Target, a MADS-box domain-containing protein from Pentapetalae: MGRGKIEIKRIENSTNRQVTFCKRRNGLLKKAYELSVLCDAEVALIVFSTRGRLYEYANNNIRSTIERYKKASDNTNTHSVQEINAAYYQQESAKLRQQIQTIQNSNRHLMGDSLSALSVKEPLWYLD

Starting design, a 68-residue minibinder: GYLFKLIVSSENGTHAYALAKSNKKTKKKLKKIKKYLKKFAKSMKELVDELFPDEEKEFEFKLEKVKA

A model of the two together, with the target as the first chain:
Amino acid sequence: MGRGKIEIKRIENSTNRQVTFCKRRNGLLKKAYELSVLCDAEVALIVFSTRGRLYEYANNNIRSTIERYKKASDNTNTHSVQEINAAYYQQESAKLRQQIQTIQNSNRHLMGDSLSALSVKEPLWYLD
Amino acid sequence: GYLFKLIVSSENGTHAYALAKSNKKTKKKLKKIKKYLKKFAKSMKELVDELFPDEEKEFEFKLEKVKA
């Protein structure tokens, strides 16, 4: 086996990795959209890891797509469907946590920045 | 219709799944759809490799046809 035949290049620079990731993600999403249009098909995509990074896509409702997949699958695919279902619930939990964190951060910035920037009790949009 | 399942897994606990459900239009375009699914699987593998570059990964592509 030659090295040049199976060489895997790592992207060492985090900036290059971020740009390459965005390009690959956009390409994947474009292909998922094209597939849904071409085939009038439901597409659900879940990417997760033990490192806690989760990505999802659905051209419809991802939960509904997973449920329809479960109903159409025979018992021979039960483990794969259970893994997909678990991944979906993990993604929902992670998304809710992110939303809570965003709301909490916004509340902290409004409380801190408003107190230091405003000398009165009125919110910023009332002053403008 | 058809159920299409794409699985990417690794020994380090990285999993990627893509599900597609076919309709009557897909029966006319089955050859073209299989070509698109291969391209889709390749793009998915590239994304997973970018996200988790240091993990050993086995890529599994399954295309399953089920009764409508």
């Amino acid at each position: 086996m030659g090295r040049g035949k199976i060489e895997i290049k790592r992207i060492e620079n985090s900036t290059n990795r971020q740009v390459t990731f965005c390009k690959r993600r956009n390409g994947l999403l474009k292909k998922a959209y094209e597939l849904s249009v071409l085939c009038d098909a439901e597409v659900a995509l879940i990417v997760f890891s033990t490192r806690g990074r989760l990505y999802e896509y659905a051209n419809n409702n991802i939960r509904s797509t997973i449920e329809r997949y479960k109903k159409a699958s025979d018992n021979t695919n039960t483990h794969s469907v259970q893994e997909i279902n678990a991944a979906y619930y993990q993604q929902e939990s992670a998304k809710l946590r992110q939303q809570i964190q965003t709301i909490q951060n916004s509340n902290r910035h409004l409380m801190g920045d408003s107190l230091s920037a405003l000398s009165v009790k009125e919110p910023l949009w009332y002053l403008d | 219709g058809y159920l299409f399942k794409l699985i990417v897994s690794s020994e380090n606990g990285t999993h990627a799944y893509a599900l597609a459900k076919s309709n009557k239009k897909t029966k006319k375009k089955l050859k073209k759809i299989k070509k698109y699914l291969k391209k889709f699987a390749k793009s998915m593998k590239e994304l997973v490799d970018e996200l988790f570059p240091d993990e050993e990964k086995e890529f599994e592509f399954k295309l399953e046809k089920v009764k409508a």

The site takes in a target helix running through Phe21, Leu28 and Leu38, a strand from Glu42 to Ser49, and later helices bearing Tyr69 and Ile84. No binder here has been made or tested, and all structures and binding effects are predictions. Edits are always to the binder, and each round is compared with the parent sequence, the best design so far.

The first round puts valine in place of Lys5, glutamine in place of Ala16, alanine in place of Leu47 and methionine in place of Phe52. Ala16 has no steady contact. Lys5 lies against target Tyr69, Phe52 against target Ser49, and Leu47 against target Phe21, Arg24, Arg25 and Leu28. Would this variant be preferred over the parent sequence?

No, the parent is predicted to bind better. The variant has no reliable placement on the target. Shortening the well-packed Leu47 is a plausible cause, though it is not tested alone.

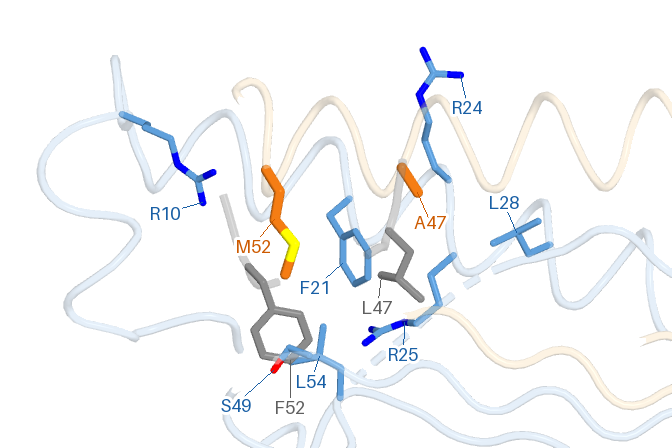
Alanine in place of Leu47 and methionine in place of Phe52 near target Phe21, Leu28 and Ser49, with old side chains gray, new ones orange and target residues blue. In every panel, a dashed line is a polar contact in that particular model; the text counts only contacts that most of the models share.

Next come tyrosine in place of Phe40, glutamine in place of both Glu46 and Glu55, and histidine in place of Glu50. Phe40 rests on target Leu28, Lys31 and Ala32, Glu46 and Glu50 form salt bridges with target Arg24, and Glu55 grazes target Arg51. Is binding likely to strengthen, weaken or hold?

It weakens, by this estimate, and again no dependable bound structure emerges. A hydroxyl pushed into a greasy patch, or the removal of charges that pair with the arginine, could be responsible.

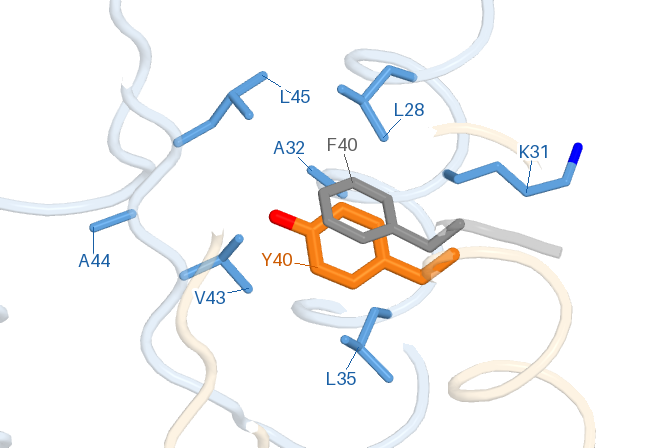
Tyrosine in place of Phe40, with target Leu28, Lys31 and Ala32.

Tyr36, on the binder's helix, leans on target Leu38. Would phenylalanine in place of Tyr36 help or hurt the interaction?

It is predicted to help, and the edit joins the parent sequence. The new ring contacts target Lys31, Glu34, Leu35 and Leu38. Without a hydroxyl to keep hydrated, it probably settles more easily among the leucines and the carbon stems of the charged residues.

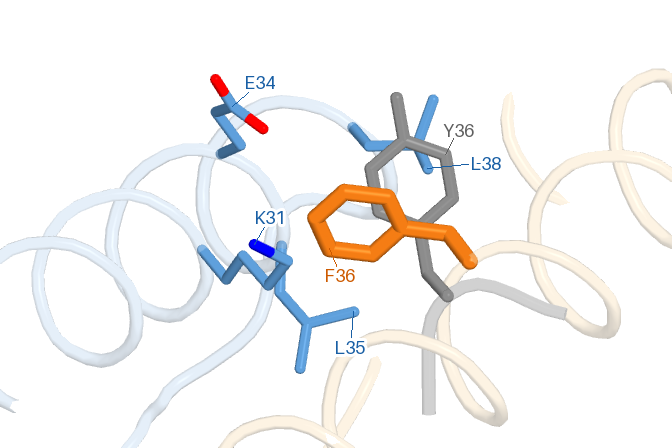
Phenylalanine in place of Tyr36, with target Lys31, Glu34, Leu35 and Leu38.

Now take isoleucine in place of Lys21 and glutamate in place of Leu51. Lys21 touches target Asp40 and shares a backbone hydrogen bond with it, while Leu51 meets target Phe21, Ser49 and Leu54. Does this variant bind better or worse?

Better, in the prediction, and both edits are carried forward. The binder shifts. Ile21 pairs its backbone with target Glu42 and nestles against target Thr65, Arg68 and Tyr69, while Glu51 still touches target Phe21 and hydrogen-bonds to the backbone of target Thr50. Isoleucine suits a strand and glutamate suits a polar rim, so either may contribute.

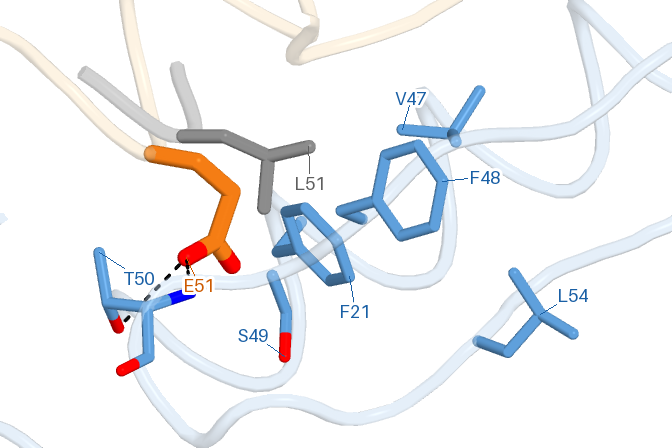
Glutamate in place of Leu51, with target Phe21, Ser49 and Thr50.

Another round tries tryptophan in place of Ala18, which only brushes target Ala44 and Leu45, and serine in place of Phe40, which covers target Leu28, Lys31 and Ala32. Would this pair be favored?

No, the parent has the better predicted binding. Trp18 reaches target Leu28, Lys31, Ala32, Leu35, Val43 and Leu45, but Ser40 hardly meets the target. Filling this hydrophobic space from the binder's strand apparently does not make up for vacating it from the helix.

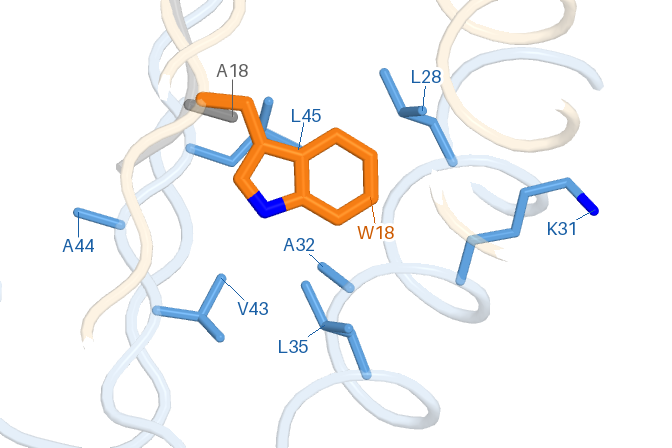
Tryptophan in place of Ala18, with target Leu28, Leu35, Val43 and Leu45.

Consider isoleucine in place of the lightly engaged Ala18, with lysine in place of Met44, which sits on target Leu28. What is the best estimate of the effect on binding?

It is estimated to weaken greatly. Ile18 reaches target Leu45, but Lys44 finds no lasting partner, and the binder moves, drawing its Ile7 off target Ser80 and Ile84. The likelier culprit is a charge where methionine had covered a leucine.

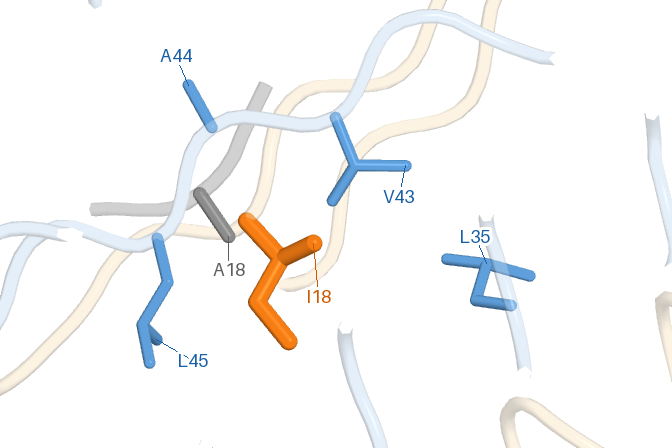
Isoleucine in place of Ala18, with target Val43, Ala44 and Leu45.

In a binder loop, Asn23 now just skims target Asp40. Would aspartate in place of Asn23 help or hurt?

Neither, really, as computed, so the parent stays. Asp23 forms a salt bridge with target Arg68, but an exposed ion pair may barely repay the cost of shedding water.

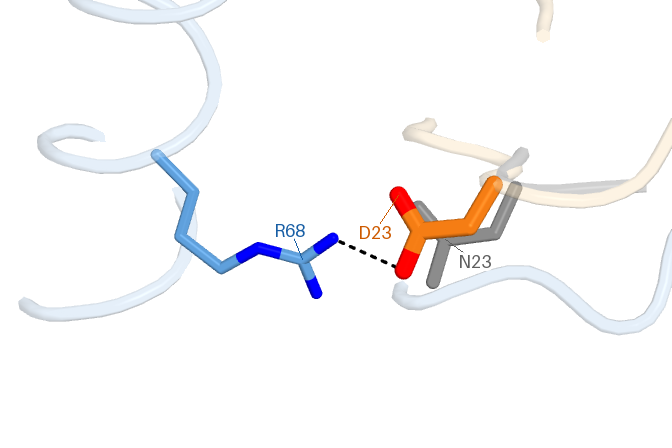
Aspartate in place of Asn23, with target Arg68.

Glu50 forms a salt bridge with target Arg24. Does leucine in place of Glu50 make for a better or worse binder?

Neither; predicted binding is about the same, and the edit is not kept. Leu50 lies against target Arg17, Thr20 and Phe21, which suggests that packing can stand in for the salt bridge.

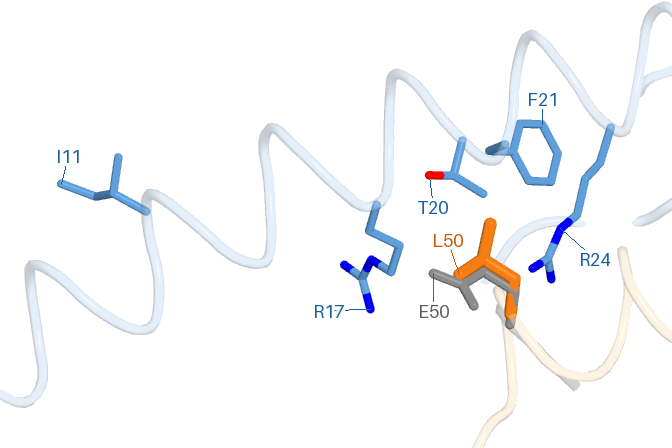
Leucine in place of Glu50, with target Arg17, Thr20, Phe21 and Arg24.

The next variant has phenylalanine in place of Leu3, valine in place of Phe36, and asparagine in place of both Lys5 and Glu51. Leu3 touches target Tyr69, Ala72 and Ser73, and Lys5 touches target Tyr69 and hydrogen-bonds to target Asn77 and Ser80. Phe36 spans target Lys31 to Leu38, and Glu51 bonds to target Thr50. Would it be preferred?

No, the parent is predicted to bind far better. On the target, Phe3 loses Ser73, Asn5 keeps only Ser80, Val36 misses Lys31, and Asn51 gives up the bond to Thr50. Several small losses, mostly from shorter side chains, may add up.

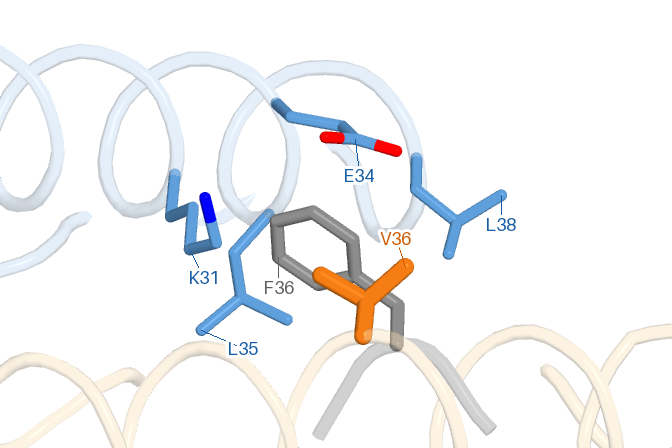
Valine in place of Phe36, with target Lys31, Glu34, Leu35 and Leu38.

Now try arginine in place of His15, valine in place of Ala16, lysine in place of Asn23 and isoleucine in place of Phe40. His15 pairs its backbone with target Phe48, Ala16 touches target Val47, Asn23 grazes target Asp40, and Phe40 covers target Leu28, Lys31 and Ala32. Would binding strengthen, weaken or hold?

It weakens sharply, by this estimate. Arg15 and Val16 keep their partners, Lys23 has none, and Ile40 meets target Leu28, Lys31 and Leu35. Binder Ile7 loses target Ile84 and binder Tyr17 loses target Ile46, but the contacts do not reveal which edit is to blame.

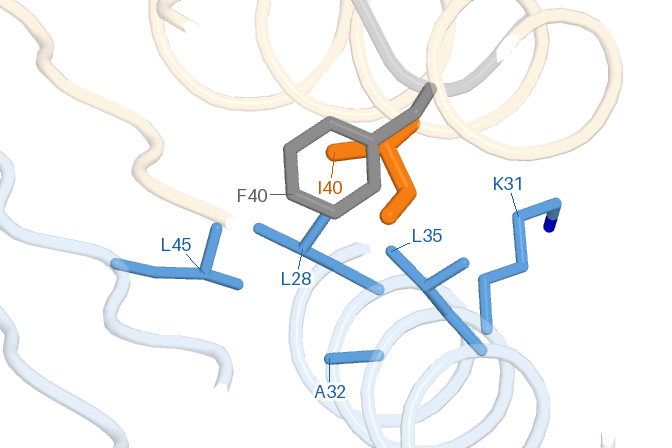
Isoleucine in place of Phe40, with target Leu28, Lys31, Ala32 and Leu35.

His15 holds target Phe48 through a backbone hydrogen bond. Would leucine in place of His15 help or hurt?

Neither, in the model, and the parent stands. Leu15 makes the same bond, which presumably depends little on the side chain.

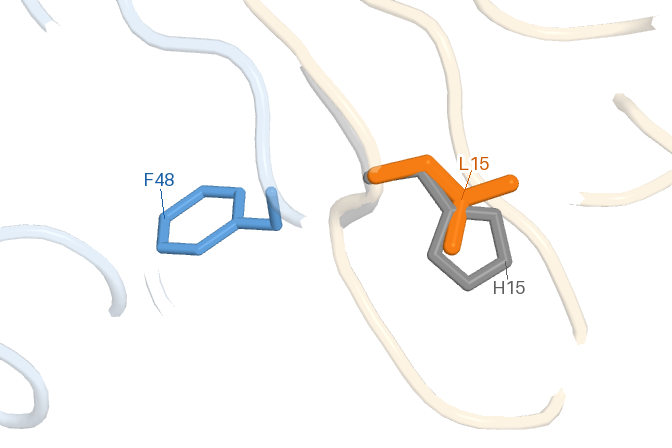
Leucine in place of His15, with target Phe48.

Ser43 rests against target Lys31. Is binding better or worse with alanine in place of Ser43?

It is expected to be about the same, so serine stays. Ala43 touches the same lysine, suggesting that the hydroxyl adds little.

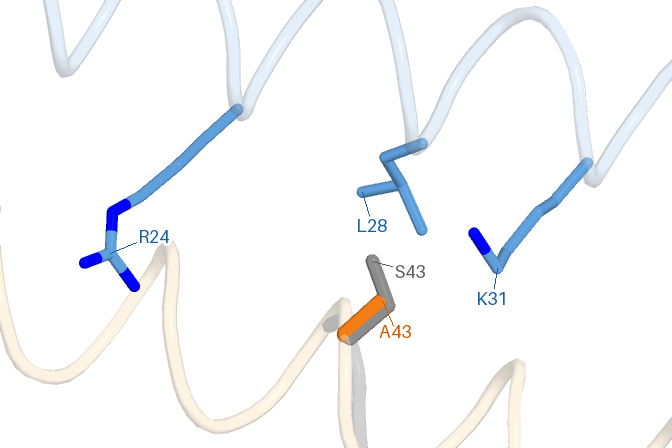
Alanine in place of Ser43, with target Arg24, Leu28 and Lys31.

This round puts methionine in place of Phe4, which grazes target Leu35 and Tyr69, and aspartate in place of Phe40, the ring over target Leu28, Lys31 and Ala32. Would the variant be preferred?

No, the parent's predicted binding is far better, and the variant cannot be placed with confidence. Burying a carboxylate in a hydrophobic patch is probably costly, although the edit to Phe4 may also disturb the binder's core.

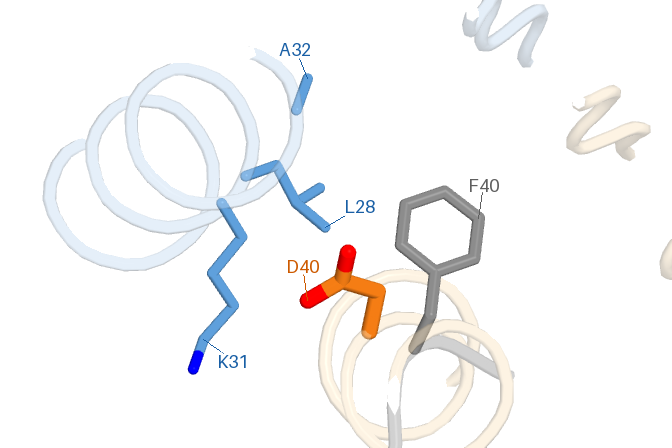
Aspartate in place of Phe40, with target Leu28, Lys31 and Ala32.

Suppose isoleucine goes in place of both Ala18 and Phe40, valine in place of Ala20 and serine in place of Glu50. The alanines only brush the target, around its strand. Phe40 covers target Leu28, Lys31 and Ala32, and Glu50 pairs with target Arg24. What is the estimated effect on binding?

It strengthens, by this estimate, and all four edits enter the parent sequence. Ile18 contacts target Val43 and Leu45, Val20 contacts target Val43, and Ile40 meets target Lys31 and Leu35, while Ser50 scarcely reaches the target. Each isoleucine has appeared separately in a much poorer variant, so context matters. Larger strand residues and a smaller helix residue may fit together, though no edit can be credited alone.

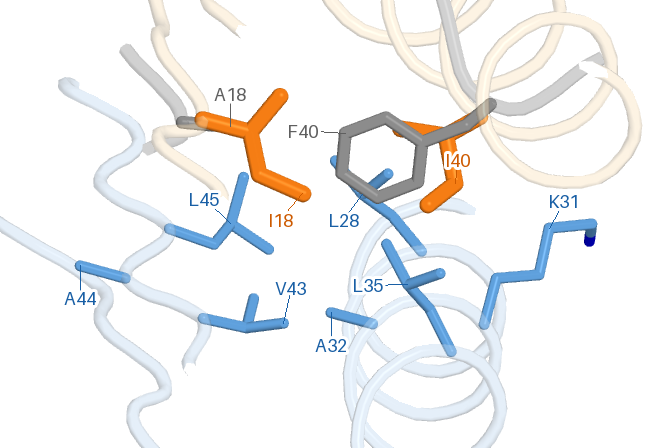
Isoleucine in place of both Phe40 and Ala18, with target Lys31, Leu35, Val43 and Leu45.

Neither Asn23 nor Ala68 of the binder now touches the target steadily. Would aspartate in place of each help or hurt?

Neither, by prediction, and the parent is unchanged. Asp68 stays free, and Asp23 again forms a salt bridge with target Arg68, which again seems worth little.

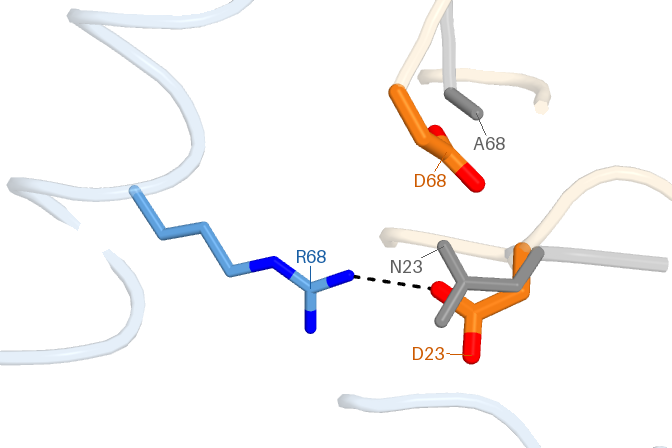
Aspartate in place of both Asn23 and Ala68, with target Arg68.

Next are serine in place of His15, methionine in place of Phe36, asparagine in place of Phe52 and glutamate in place of Lys62. His15 pairs with target Phe48, Phe36 covers target Glu34, Leu35, Leu38 and Cys39, Phe52 touches target Thr50, and Lys62 is free. Is binding better or worse?

It is computed to be about the same, and nothing is kept. Ser15 preserves the backbone bond, Asn52 only skims target Thr50, and Glu62 hydrogen-bonds to target Asn75. Met36 retains the ring's partners except target Cys39, so a flexible hydrophobic chain appears adequate.

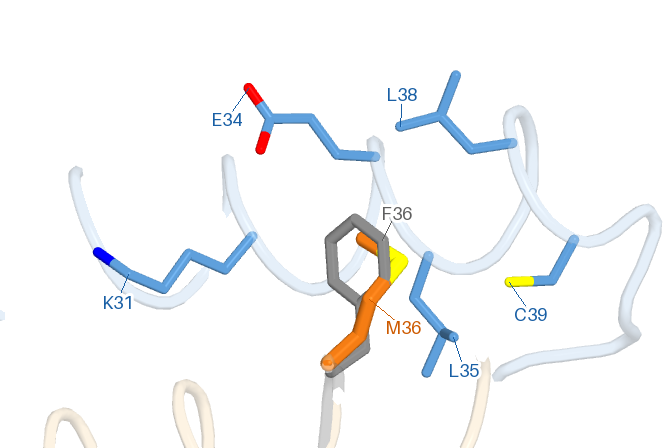
Methionine in place of Phe36, with target Glu34, Leu35, Leu38 and Cys39.

A related variant has arginine in place of His15, methionine in place of Phe36, threonine in place of Ser50 and serine in place of Lys62. His15, Phe36 and Lys62 start as just described, and Ser50 grazes target Arg17 and Arg24. Would it be preferred?

No; neither it nor the parent is predicted to bind better, so the parent remains. Arg15 keeps the backbone bond, Met36 sits as before, and Ser62 brushes target Tyr69. Thr50 touches target Thr20 and Phe21 and hydrogen-bonds to target Arg24, gains that may be too peripheral to matter.

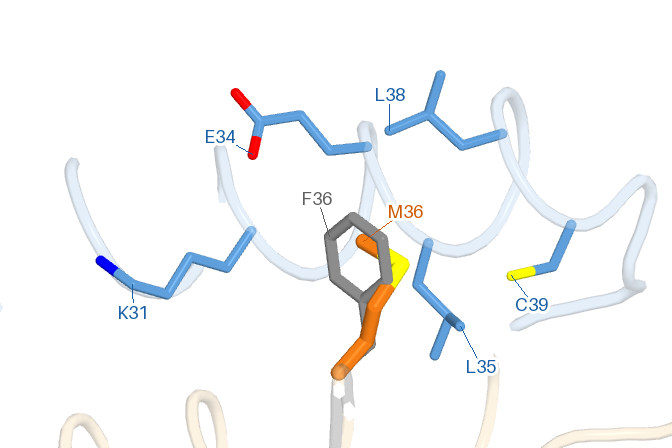
Methionine in place of Phe36, shown with target Lys31, Glu34, Leu35 and Leu38.

Take tyrosine in place of Lys32, glutamate in place of Leu37, alanine in place of Leu47 and lysine in place of Phe52. Lys32 touches target Leu38 and Cys39 and bonds to that leucine's backbone. Leu37 grazes target Leu35, Leu47 contacts target Phe21, Arg24, Arg25 and Val47, and Phe52 meets target Thr50. Would binding strengthen, weaken or hold?

It weakens greatly, by this estimate. The binder shifts, Tyr32 and Glu37 have no steady partners, and Lys52 merely grazes target Arg17. Ala47 keeps only target Phe21 and Arg24. Loosening both ends of the binder's helix is a likely explanation.

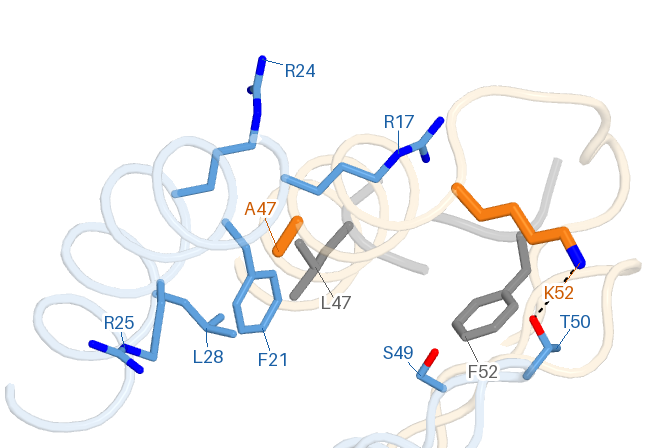
Alanine in place of Leu47 and lysine in place of Phe52, with target Arg17, Phe21, Arg24 and Thr50.

Now consider asparagine in place of Tyr17, isoleucine in place of Lys32, tryptophan in place of Phe36 and aspartate in place of Glu60. Tyr17 lies on target Ile46, Phe48 and Ile84, Lys32 and Phe36 both meet target Leu38 and Cys39, and Glu60 skims target Ser80. Would these edits help or hurt?

They are predicted to hurt badly. Asn17 keeps its backbone bond to target Ile46 but packs only against target Ile84. Ile32 loses target Leu38, Trp36 trades target Cys39 for target Lys31, and Asp60 is unengaged. Uncovering the hydrophobic patch beneath Tyr17 may be the main cost.

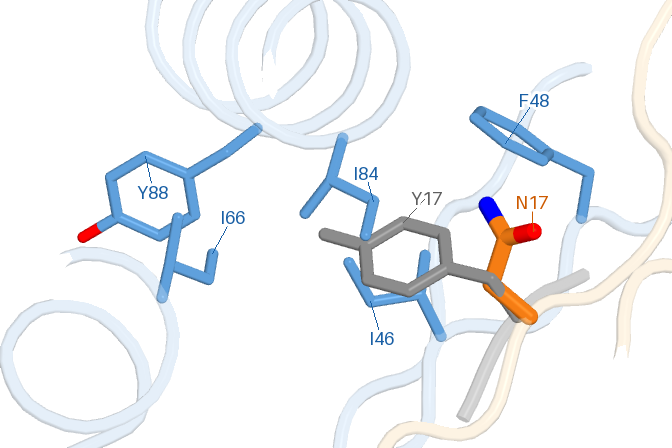
Asparagine in place of Tyr17, with target Ile46, Phe48 and Ile84.

The best design overall carries Ile18, Val20, Ile21, Phe36, Ile40, Ser50 and Glu51. It is predicted to bind far better than the starting design, with a confidently modelled interface.

Final design: GYLFKLIVSSENGTHAYILVISNKKTKKKLKKIKKFLKKIAKSMKELVDSEFPDEEKEFEFKLEKVKA

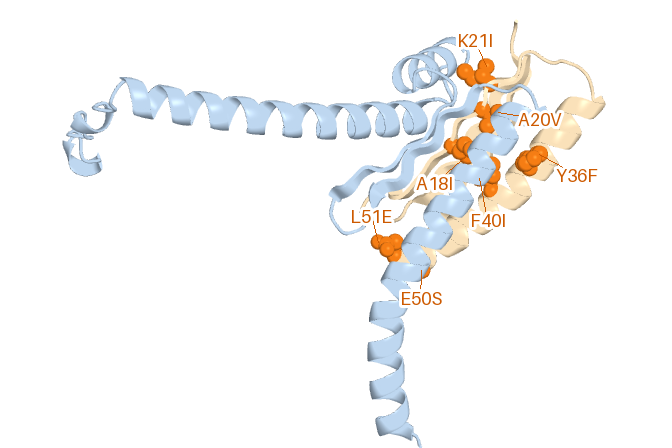
The whole final complex, with the target pale blue, the binder pale orange and side chains that differ from the start as orange spheres.

The predictions favor a binder that pairs a strand with the target's strand, using the backbone at binder positions 15, 17, 19 and 21, and lays a helix along the target's helix. On the binder's strand, the best design has an aromatic ring at 17 over target Ile46, Phe48 and Ile84, branched hydrophobic residues at 18 and 20 against target Val43, and isoleucine at 21 against target Tyr69. On its helix, the predictions favor phenylalanine or methionine at 36 and hydrophobic residues at 40, 44 and 47, covering the target from Leu38 back to Phe21. Lysines at binder positions 5 and 32 and glutamate at 51 supply hydrogen bonds around the edge.

Binder positions 15, 43 and 50 look tolerant, and a salt bridge from 23 brings no predicted gain. The clearest single lesson is to leave the hydroxyl off the ring at 36. The predictions also discourage polar or charged residues at 17, 40 and 44 and alanine at 47, although those warnings come from edits made in combination.